Scientist: How does a binder grip a site made mostly of loops, where greasy side chains lie among polar groups and exposed backbone? It has to cover the former without stranding the latter away from water. Here the target is reactive intermediate/imine deaminase, and the binder is a nanobody.

The target sequence is: MQTAIFSSDAPQPIGPYSPAISFGNLVFISGQGPVDPATQTLVGGDFTVQVRQVFTNLDTLLKASGCSRSQVLKVSVFLQNLDDFQIMNAVYTDYFQGCTYPARTTIQAARLPLDILVEIDMIAYRE

The starting nanobody is: QWQLVESGGGLVQAGGSLRLSCTASGFTFSLYYMAWYRQTAGNEREWVAFIDPEGSASYAKSVKGRFTISRDNAKNTVYLQMNSLKPEDTAVYYCATLEAKGTYLGIVHWGQGTPVTVSS

A model of the two together, with the target as the first chain:
């Protein structure tokens, strides 16, 4: 039985999707953009500011799902510009410090909405 | 050109209710998300609720179950029904117009605000 997962501390969904959904031990986290949950609008600033907010939002939804960052199995990274890859990778590496690294895809998207620089989704597991 | 005019603020005792209204002009109201924000002295504005063009609403944790946002597209008006008010709800309340682009919202217009004071 699939179960939708919500958190009042995360960006609220603005469309026909769940912030996260579980089935059995698997948890699927919707792509996160750099939304500040306190305002429900995009953070301003450079790539570093945006990607840090994205990881914060992912981490909030992982915790709401009963998972930690050590339980992430797959990450998909969508960049507006691959020139930001090294900055993304540095923040990513710090986030997963001490973990087995999940499987990963990283691509440049043809277009991301509202001129955001990064969106990331995850698949995780829970016990 | 674009205008958002809030009304309905005032002084109310704890446990009481108020209904805020925000009337819009100068844009096609029915196409936009509408939202309420609030600001206490010395703090940044915080999100209270938003409502999509079709009436689907989301709420901040601090007001869920007590506040209801609604809209009347024929009257270009968004409402905030505030029940079970607490002194912590004391703030200036702002109406905002938000533009959805994909799964993200950006603020396009702010109202001037309507003060609400909840006495203990």
């Amino acid at each position: 039985m699939q179960t939708a997962i919500f958190s009042s501390d995360a960006p609220q969904p603005i469309g026909p999707y769940s912030p996260a959904i579980s089935f059995g031990n698997l948890v699927f986290i919707s792509g996160q953009g750099p939304v500040d949950p306190a305002t429900q609008t995009l953070v301003g600033g450079d790539f570093t500011v945006q990607v840090r907010q994205v990881f914060t939002n992912l981490d909030t939804l992982l915790k709401a799902s009963g998972c930690s960052r050590s339980q992430v199995l797959k990450v998909s990274v969508f960049l507006q510009n691959l020139d930001d890859f090294q900055i993304m990778n540095a923040v990513y590496t710090d986030y997963f410090q001490g973990c087995t690294y999940p499987a990963r895809t990283t691509i440049q998207a043809a277009r991301l909405p509202l001129d955001i620089l990064v969106e990331i989704d995850m698949i995780a597991y829970r016990e | 050109q674009w205008q958002l005019v809030e009304s309905g603020g005032g002084l109310v005792q704890a446990g009481g209710s108020l209904r805020l209204s925000c009337t819009a002009s100068g844009f096609t109201f029915s196409l936009y998300y509408m939202a309420w924000y609030r600001q206490t002295a010395g703090n940044e504005r915080e999100w209270v609720a938003f409502i999509d063009p079709e009436g689907s609403a989301s709420y901040a944790k601090s007001v869920k179950g007590r506040f209801t946002i609604s809209r009347d597209n024929a009257k270009n008006t968004v409402y905030l029904q505030m029940n079970s008010l607490k002194p912590e709800d004391t703030a200036v309340y702002y109406c905002a117009t938000l533009e959805a682009k994909g799964t993200y919202l950006g603020i396009v217009h702010w109202g001037q605000g309507t003060p609400v004071t909840v006495s203990s």

Colleague: Every structure we discuss, and every gain, loss or tie, is computed rather than measured. Numbering runs sequentially along each chain, with no antibody scheme. Each variant is compared with the template, meaning the best design so far.

Scientist: Take K101->I, in the binder's CDR3, where the lysine rests against target L114. Is it predicted to strengthen the binder's hold?

Colleague: No, predicted binding gets weaker, and the variant has no reliable placement on the target. Isoleucine seems a natural partner for leucine, so the contacts don't explain the loss.

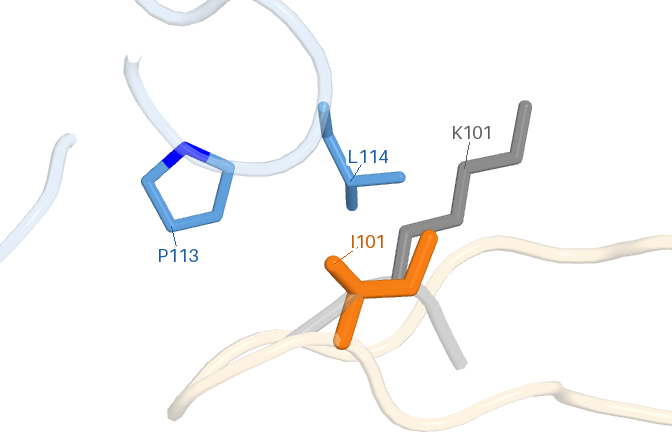
Binder mutation K101->I beside target P113 and L114, with the old side chain gray, the new one orange and target residues blue. In every panel, a dashed line is a polar contact in that particular model; some don't hold up in repeat predictions, and the text doesn't count them.

Scientist: Binder S58, in CDR2, touches target Q12. Binder Y104 nestles among target G33, V35, L42, P113, L114 and I116, hydrogen bonding to E119 and the G33 backbone. Your verdict on S58->Y/Y104->R: tighter, looser or the same?

Colleague: Far looser, by prediction, with no trustworthy binding geometry. Arginine probably cannot reproduce both the ring's fit and the hydroxyl's bonds, though the bulk added at 58 could also hurt.

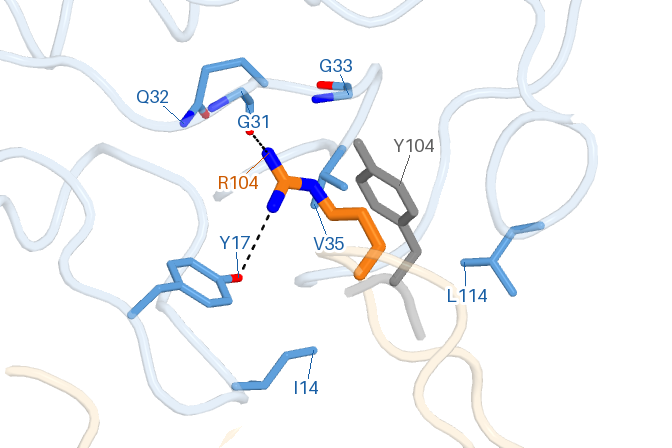
Y104->R among target I14, Y17, G33, V35 and L114.

Scientist: In CDR1, binder Y33 leans on target I14. Does Y33->I leave binding intact?

Colleague: No, it impairs predicted binding and leaves the docking uncertain. A short, branched side chain may meet I14 less well than a flat ring does.

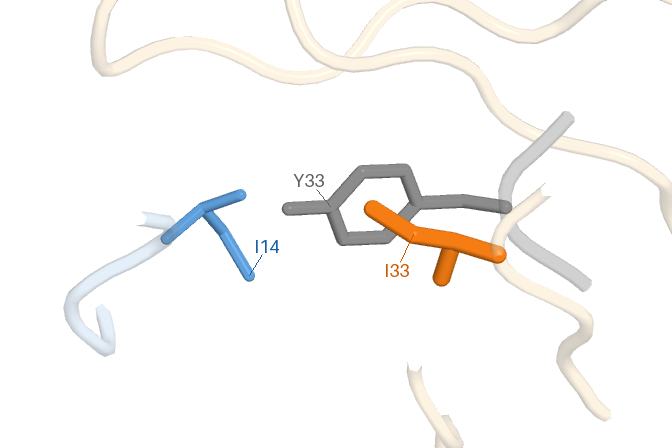
Y33->I next to target I14.

Scientist: Binder L105 also contacts target I14, while K101 meets target L114. Does K101->M/L105->Q strengthen the hold?

Colleague: No, computed binding gets much weaker, and no dependable complex emerges. Putting a polar amide against I14 is a plausible cost, but I cannot separate it from the methionine's effect.

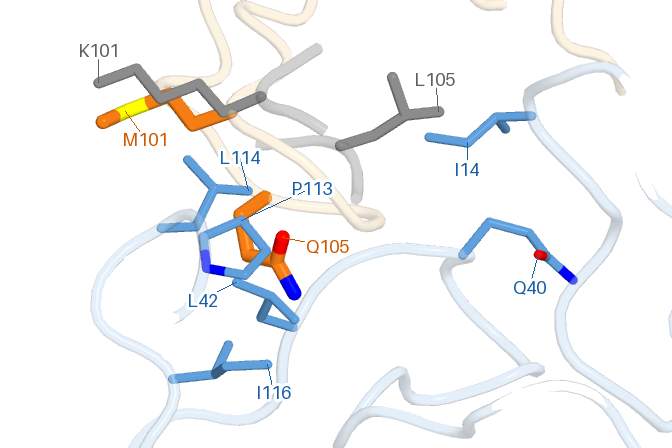
K101->M/L105->Q laid onto the template's pose, near target I14, Q40, P113 and L114.

Scientist: What is the verdict on G102->L/L105->Y? Binder G102 only grazes target I14, which L105 lies against.

Colleague: Much looser in the prediction, with the binder's position unresolved. Both mutations add bulk, so crowding is possible, and the loop may also need glycine's backbone freedom.

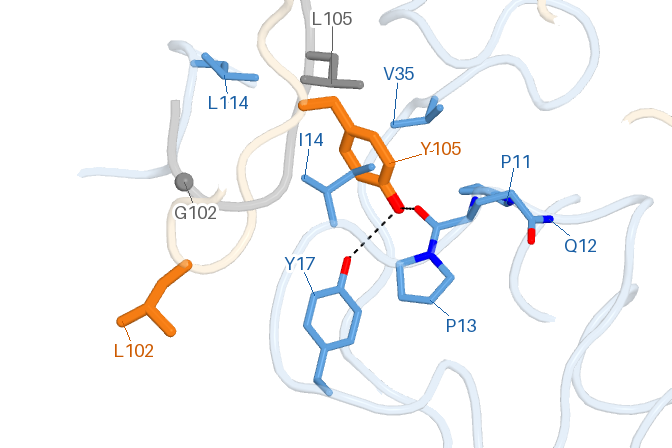
G102->L/L105->Y near target P13, I14, Y17 and L114.

Scientist: Binder T103 sits against target Y17. Does T103->Y/L105->W, which also replaces the leucine at target I14, leave binding intact?

Colleague: No, modelled binding is badly impaired, and there is no credible arrangement to inspect. Two large rings flanking binder Y104 may be more than the site can accommodate.

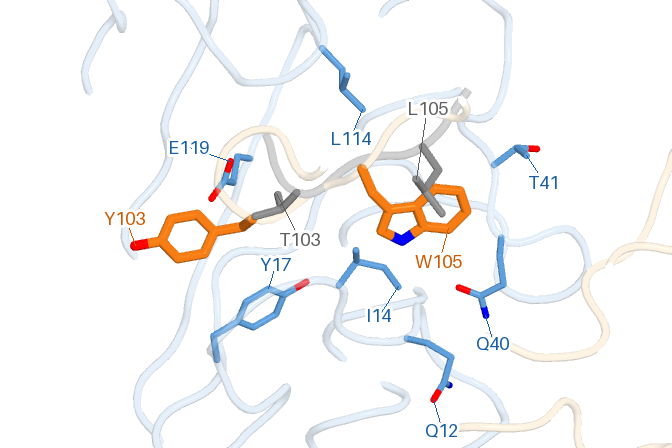
T103->Y/L105->W with target I14, Y17, Q40 and T41.

Scientist: Y33->H/K101->V changes the binder's contacts with target I14 and L114, respectively. Does it strengthen the hold?

Colleague: No, predicted binding stays roughly where it was, so the starting design remains the template. H33 hydrogen bonds to the backbone of target I14, V101 touches target P113 and L114, and binder Y104 adds packing against target E119. These contacts may simply offset what the old side chains supplied.

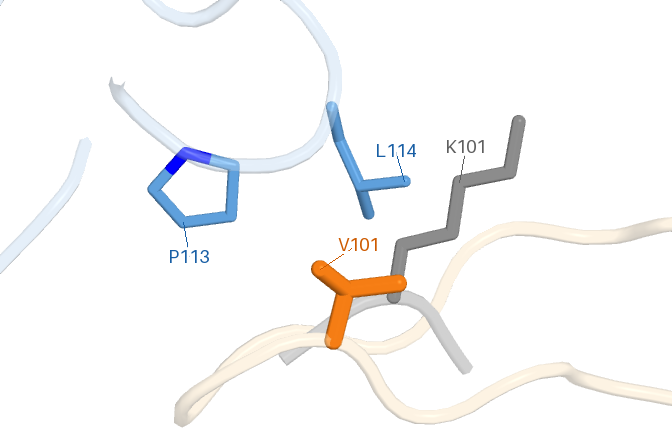
K101->V beside target P113 and L114.

Scientist: Give me a verdict on T103->P alone, replacing the binder threonine that meets target Y17.

Colleague: Tighter, as computed, and this variant becomes the template. P103 keeps the Y17 contact and also reaches target P113. Proline rings sit well against aromatic faces, and the restricted backbone may help hold neighbouring binder Y104 in place.

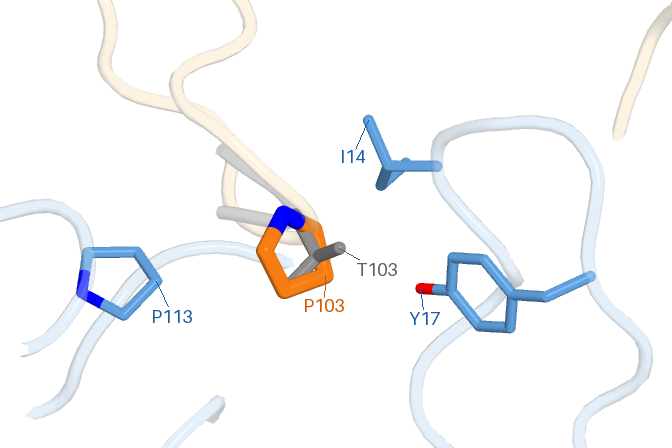
T103->P with target I14, Y17 and P113.

Scientist: On that template, binder Y33 touches target I14, and binder I107 touches target T41. Does Y33->F/I107->Q leave binding intact?

Colleague: Yes, predicted binding is essentially untouched, and the template stays. F33 still meets I14, while Q107 has no lasting partner. Elsewhere, binder A100 gains contact with I14, and target S8 trades its contact with binder K61 for a backbone hydrogen bond with binder Y59. Neither the hydroxyl at 33 nor the T41 contact seems essential, although those shifts may compensate.

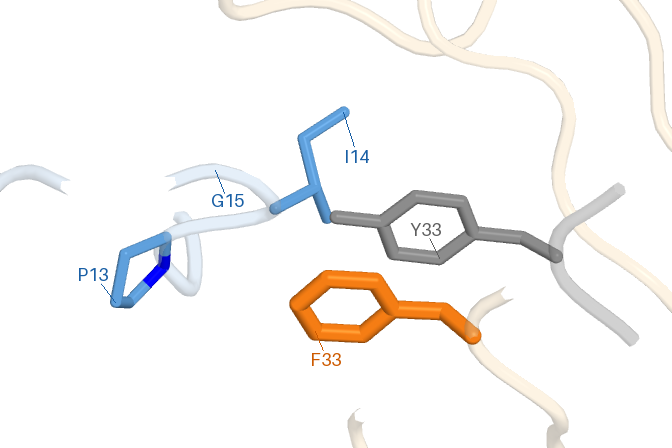
Y33->F beside target P13, I14 and G15.

Scientist: Does G102->E/Y104->P strengthen the hold? The glycine brushes target I14, and the tyrosine fills the pocket by target G33 and E119.

Colleague: No, binding is predicted to be far weaker, with no settled docking. Proline can supply neither tyrosine's reach nor its side-chain hydrogen bonds. That is the likely problem, though the new charge at 102 may contribute.

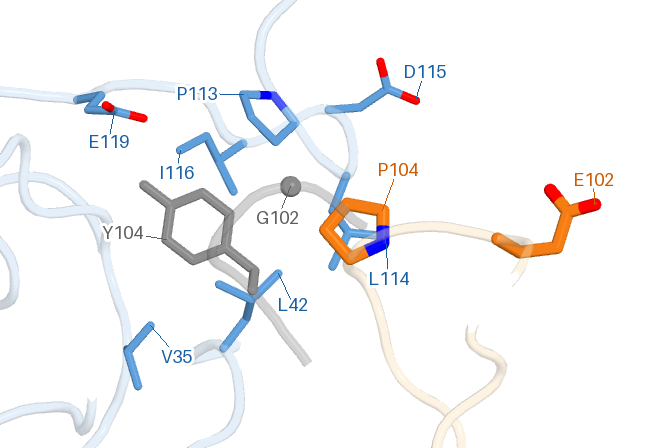
G102->E/Y104->P laid onto the template's pose, among target V35, L42, P113, I116 and E119.

Scientist: And A100->P/L105->E: tighter, looser or the same? Both binder residues face target I14, the alanine only just reaching it.

Colleague: Far looser, by prediction, and the complex is too uncertain to read. Burying a carboxylate against isoleucine would be costly, and proline at 100 might distort the loop.

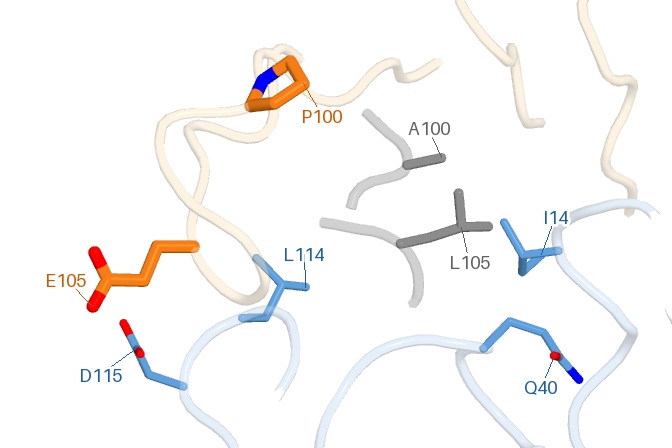
A100->P/L105->E laid onto the template's pose, near target I14, Q40, L114 and D115.

Scientist: Binder K101 still rests on target L114, and binder G106 has no consistent contact. Does K101->V/G106->F leave binding intact?

Colleague: Yes, and it improves predicted binding, so both mutations enter the template. V101 keeps the L114 contact, while F106 only skims that residue. Compact valine may fit where the larger isoleucine did not, but valine is never examined alone, and replacing glycine could also steady the loop.

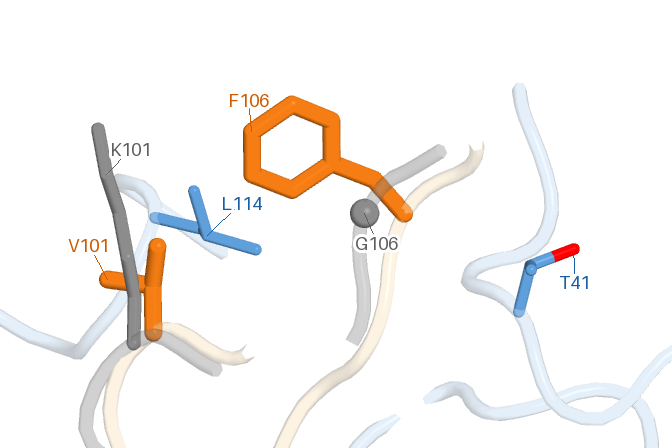
K101->V/G106->F with target T41 and L114.

Scientist: Does Y59->W/F106->R strengthen the hold? Binder Y59 makes only glancing contact with target S8, as F106 does with target L114.

Colleague: Yes, it strengthens modelled binding, and both are carried forward. W59 has no persistent target contact, whereas R106 now lies against L114. Arginine's carbon stem may cover the leucine while its charged tip stays in water, though an indirect benefit from W59 remains possible.

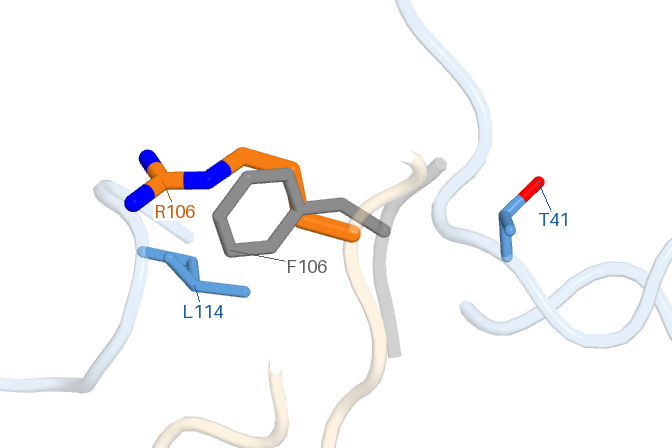
F106->R beside target T41 and L114.

Scientist: Your verdict on Y33->W, enlarging the binder ring that touches target I14?

Colleague: Looser, in the prediction. W33 still touches I14, so the contacts offer no clear explanation. Perhaps the double ring fits less comfortably than a single one.

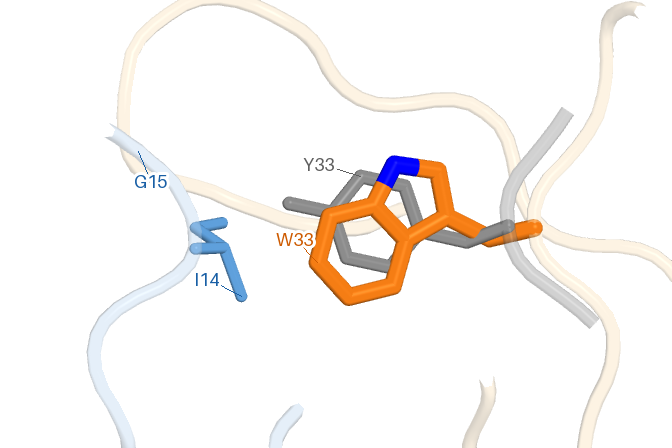
Y33->W next to target I14 and G15.

Scientist: Binder A100 grazes target I14, and binder P103 meets target Y17 and P113. Does binding survive A100->F/P103->Y?

Colleague: No, computed binding suffers severely, and no convincing placement remains. The variant gives up the favorable proline and adds two large rings, which may crowd the loop.

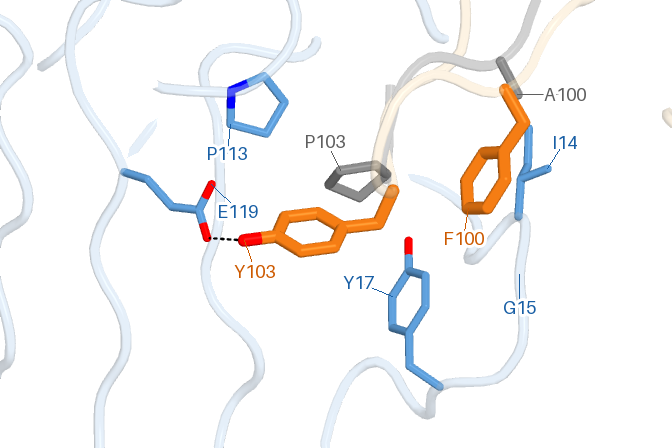
A100->F/P103->Y near target I14, G15, Y17 and P113.

Scientist: Does V101->N strengthen the hold? That valine sits against target L114.

Colleague: No, predicted binding gets weaker, although N101 still contacts L114. Asparagine is similar in size but polar, and a leucine side chain offers its amide no hydrogen bond, which probably makes the contact less rewarding.

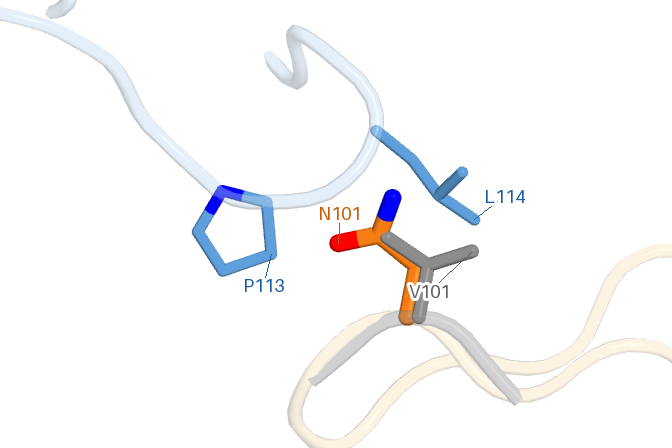
V101->N beside target P113 and L114.

Scientist: Binder F50 spans target Q12, I14 and Q40, while binder Y104 occupies its pocket, bonded to target G33 and E119. What is the verdict on F50->T/Y104->W?

Colleague: Much looser, as modelled, with no reliable bound structure. Threonine probably leaves a gap, and tryptophan is wider than tyrosine and lacks its hydroxyl. Either could account for the drop.

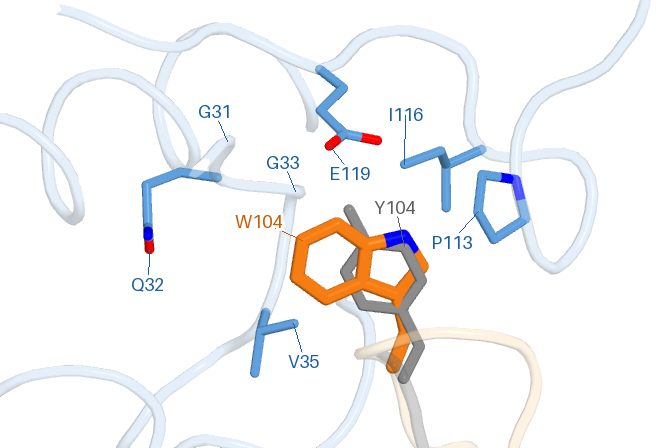
Y104->W among target G33, V35, P113, I116 and E119.

Scientist: Does Y33->F/L105->E leave binding intact? Both original binder residues press on target I14.

Colleague: No, it greatly impairs predicted binding, and the docking becomes doubtful. Since F33 is tolerated in an earlier pairing, suspicion falls on the glutamate, which would put a charge beside a hydrocarbon side chain.

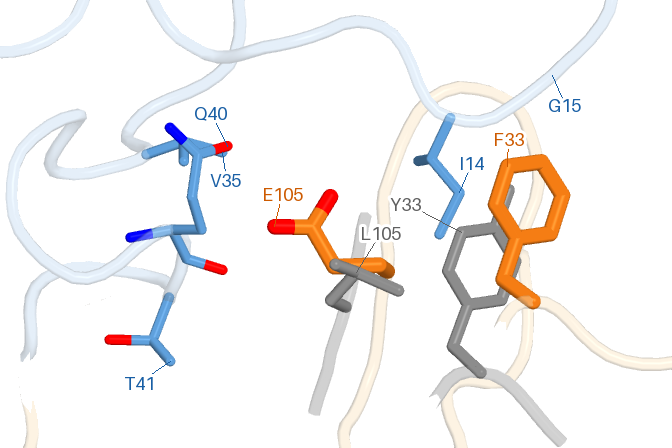
Y33->F/L105->E with target I14, G15, V35, Q40 and T41.

Scientist: Which design ranks highest overall?

Colleague: The one carrying Y59->W/K101->V/T103->P/G106->R relative to the start. It is predicted to bind far better than the starting nanobody, and its interface is modelled with confidence.

Its sequence is: QWQLVESGGGLVQAGGSLRLSCTASGFTFSLYYMAWYRQTAGNEREWVAFIDPEGSASWAKSVKGRFTISRDNAKNTVYLQMNSLKPEDTAVYYCATLEAVGPYLRIVHWGQGTPVTVSS

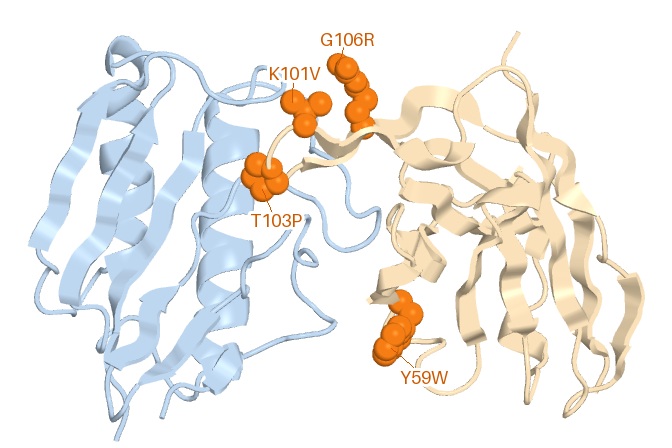
The whole final complex, with the target pale blue, the binder pale orange and the side chains that differ from the start as orange spheres.

Scientist: So what does this target want from a binder?

Colleague: The predictions favor tyrosine at binder 104, with its ring among target V35, L42, P113 and I116 and hydrogen bonds to G33 and E119. Around target I14, they favor binder L105, F50 and a single aromatic ring at 33. The evidence for 50, 104 and 105 comes from contacts and paired mutations, so their individual shares are uncertain.

They also favor proline at binder 103, against target Y17 and P113, and binder V101 and R106 against target L114. The framework contributes too, though these residues are never varied: binder Y37 and W47 hydrogen bond to the backbone of target T39 and A38, respectively, and binder K61 forms a salt bridge with target D9.

On these predictions, avoid replacing binder Y104, putting polar, charged or bulky aromatic residues at 105, or loading 100 and 103 with large rings. Greasiness alone is not enough, since isoleucine fares worse at both 33 and 101. The target's hydrophobic patches appear to need side chains of matching size and shape.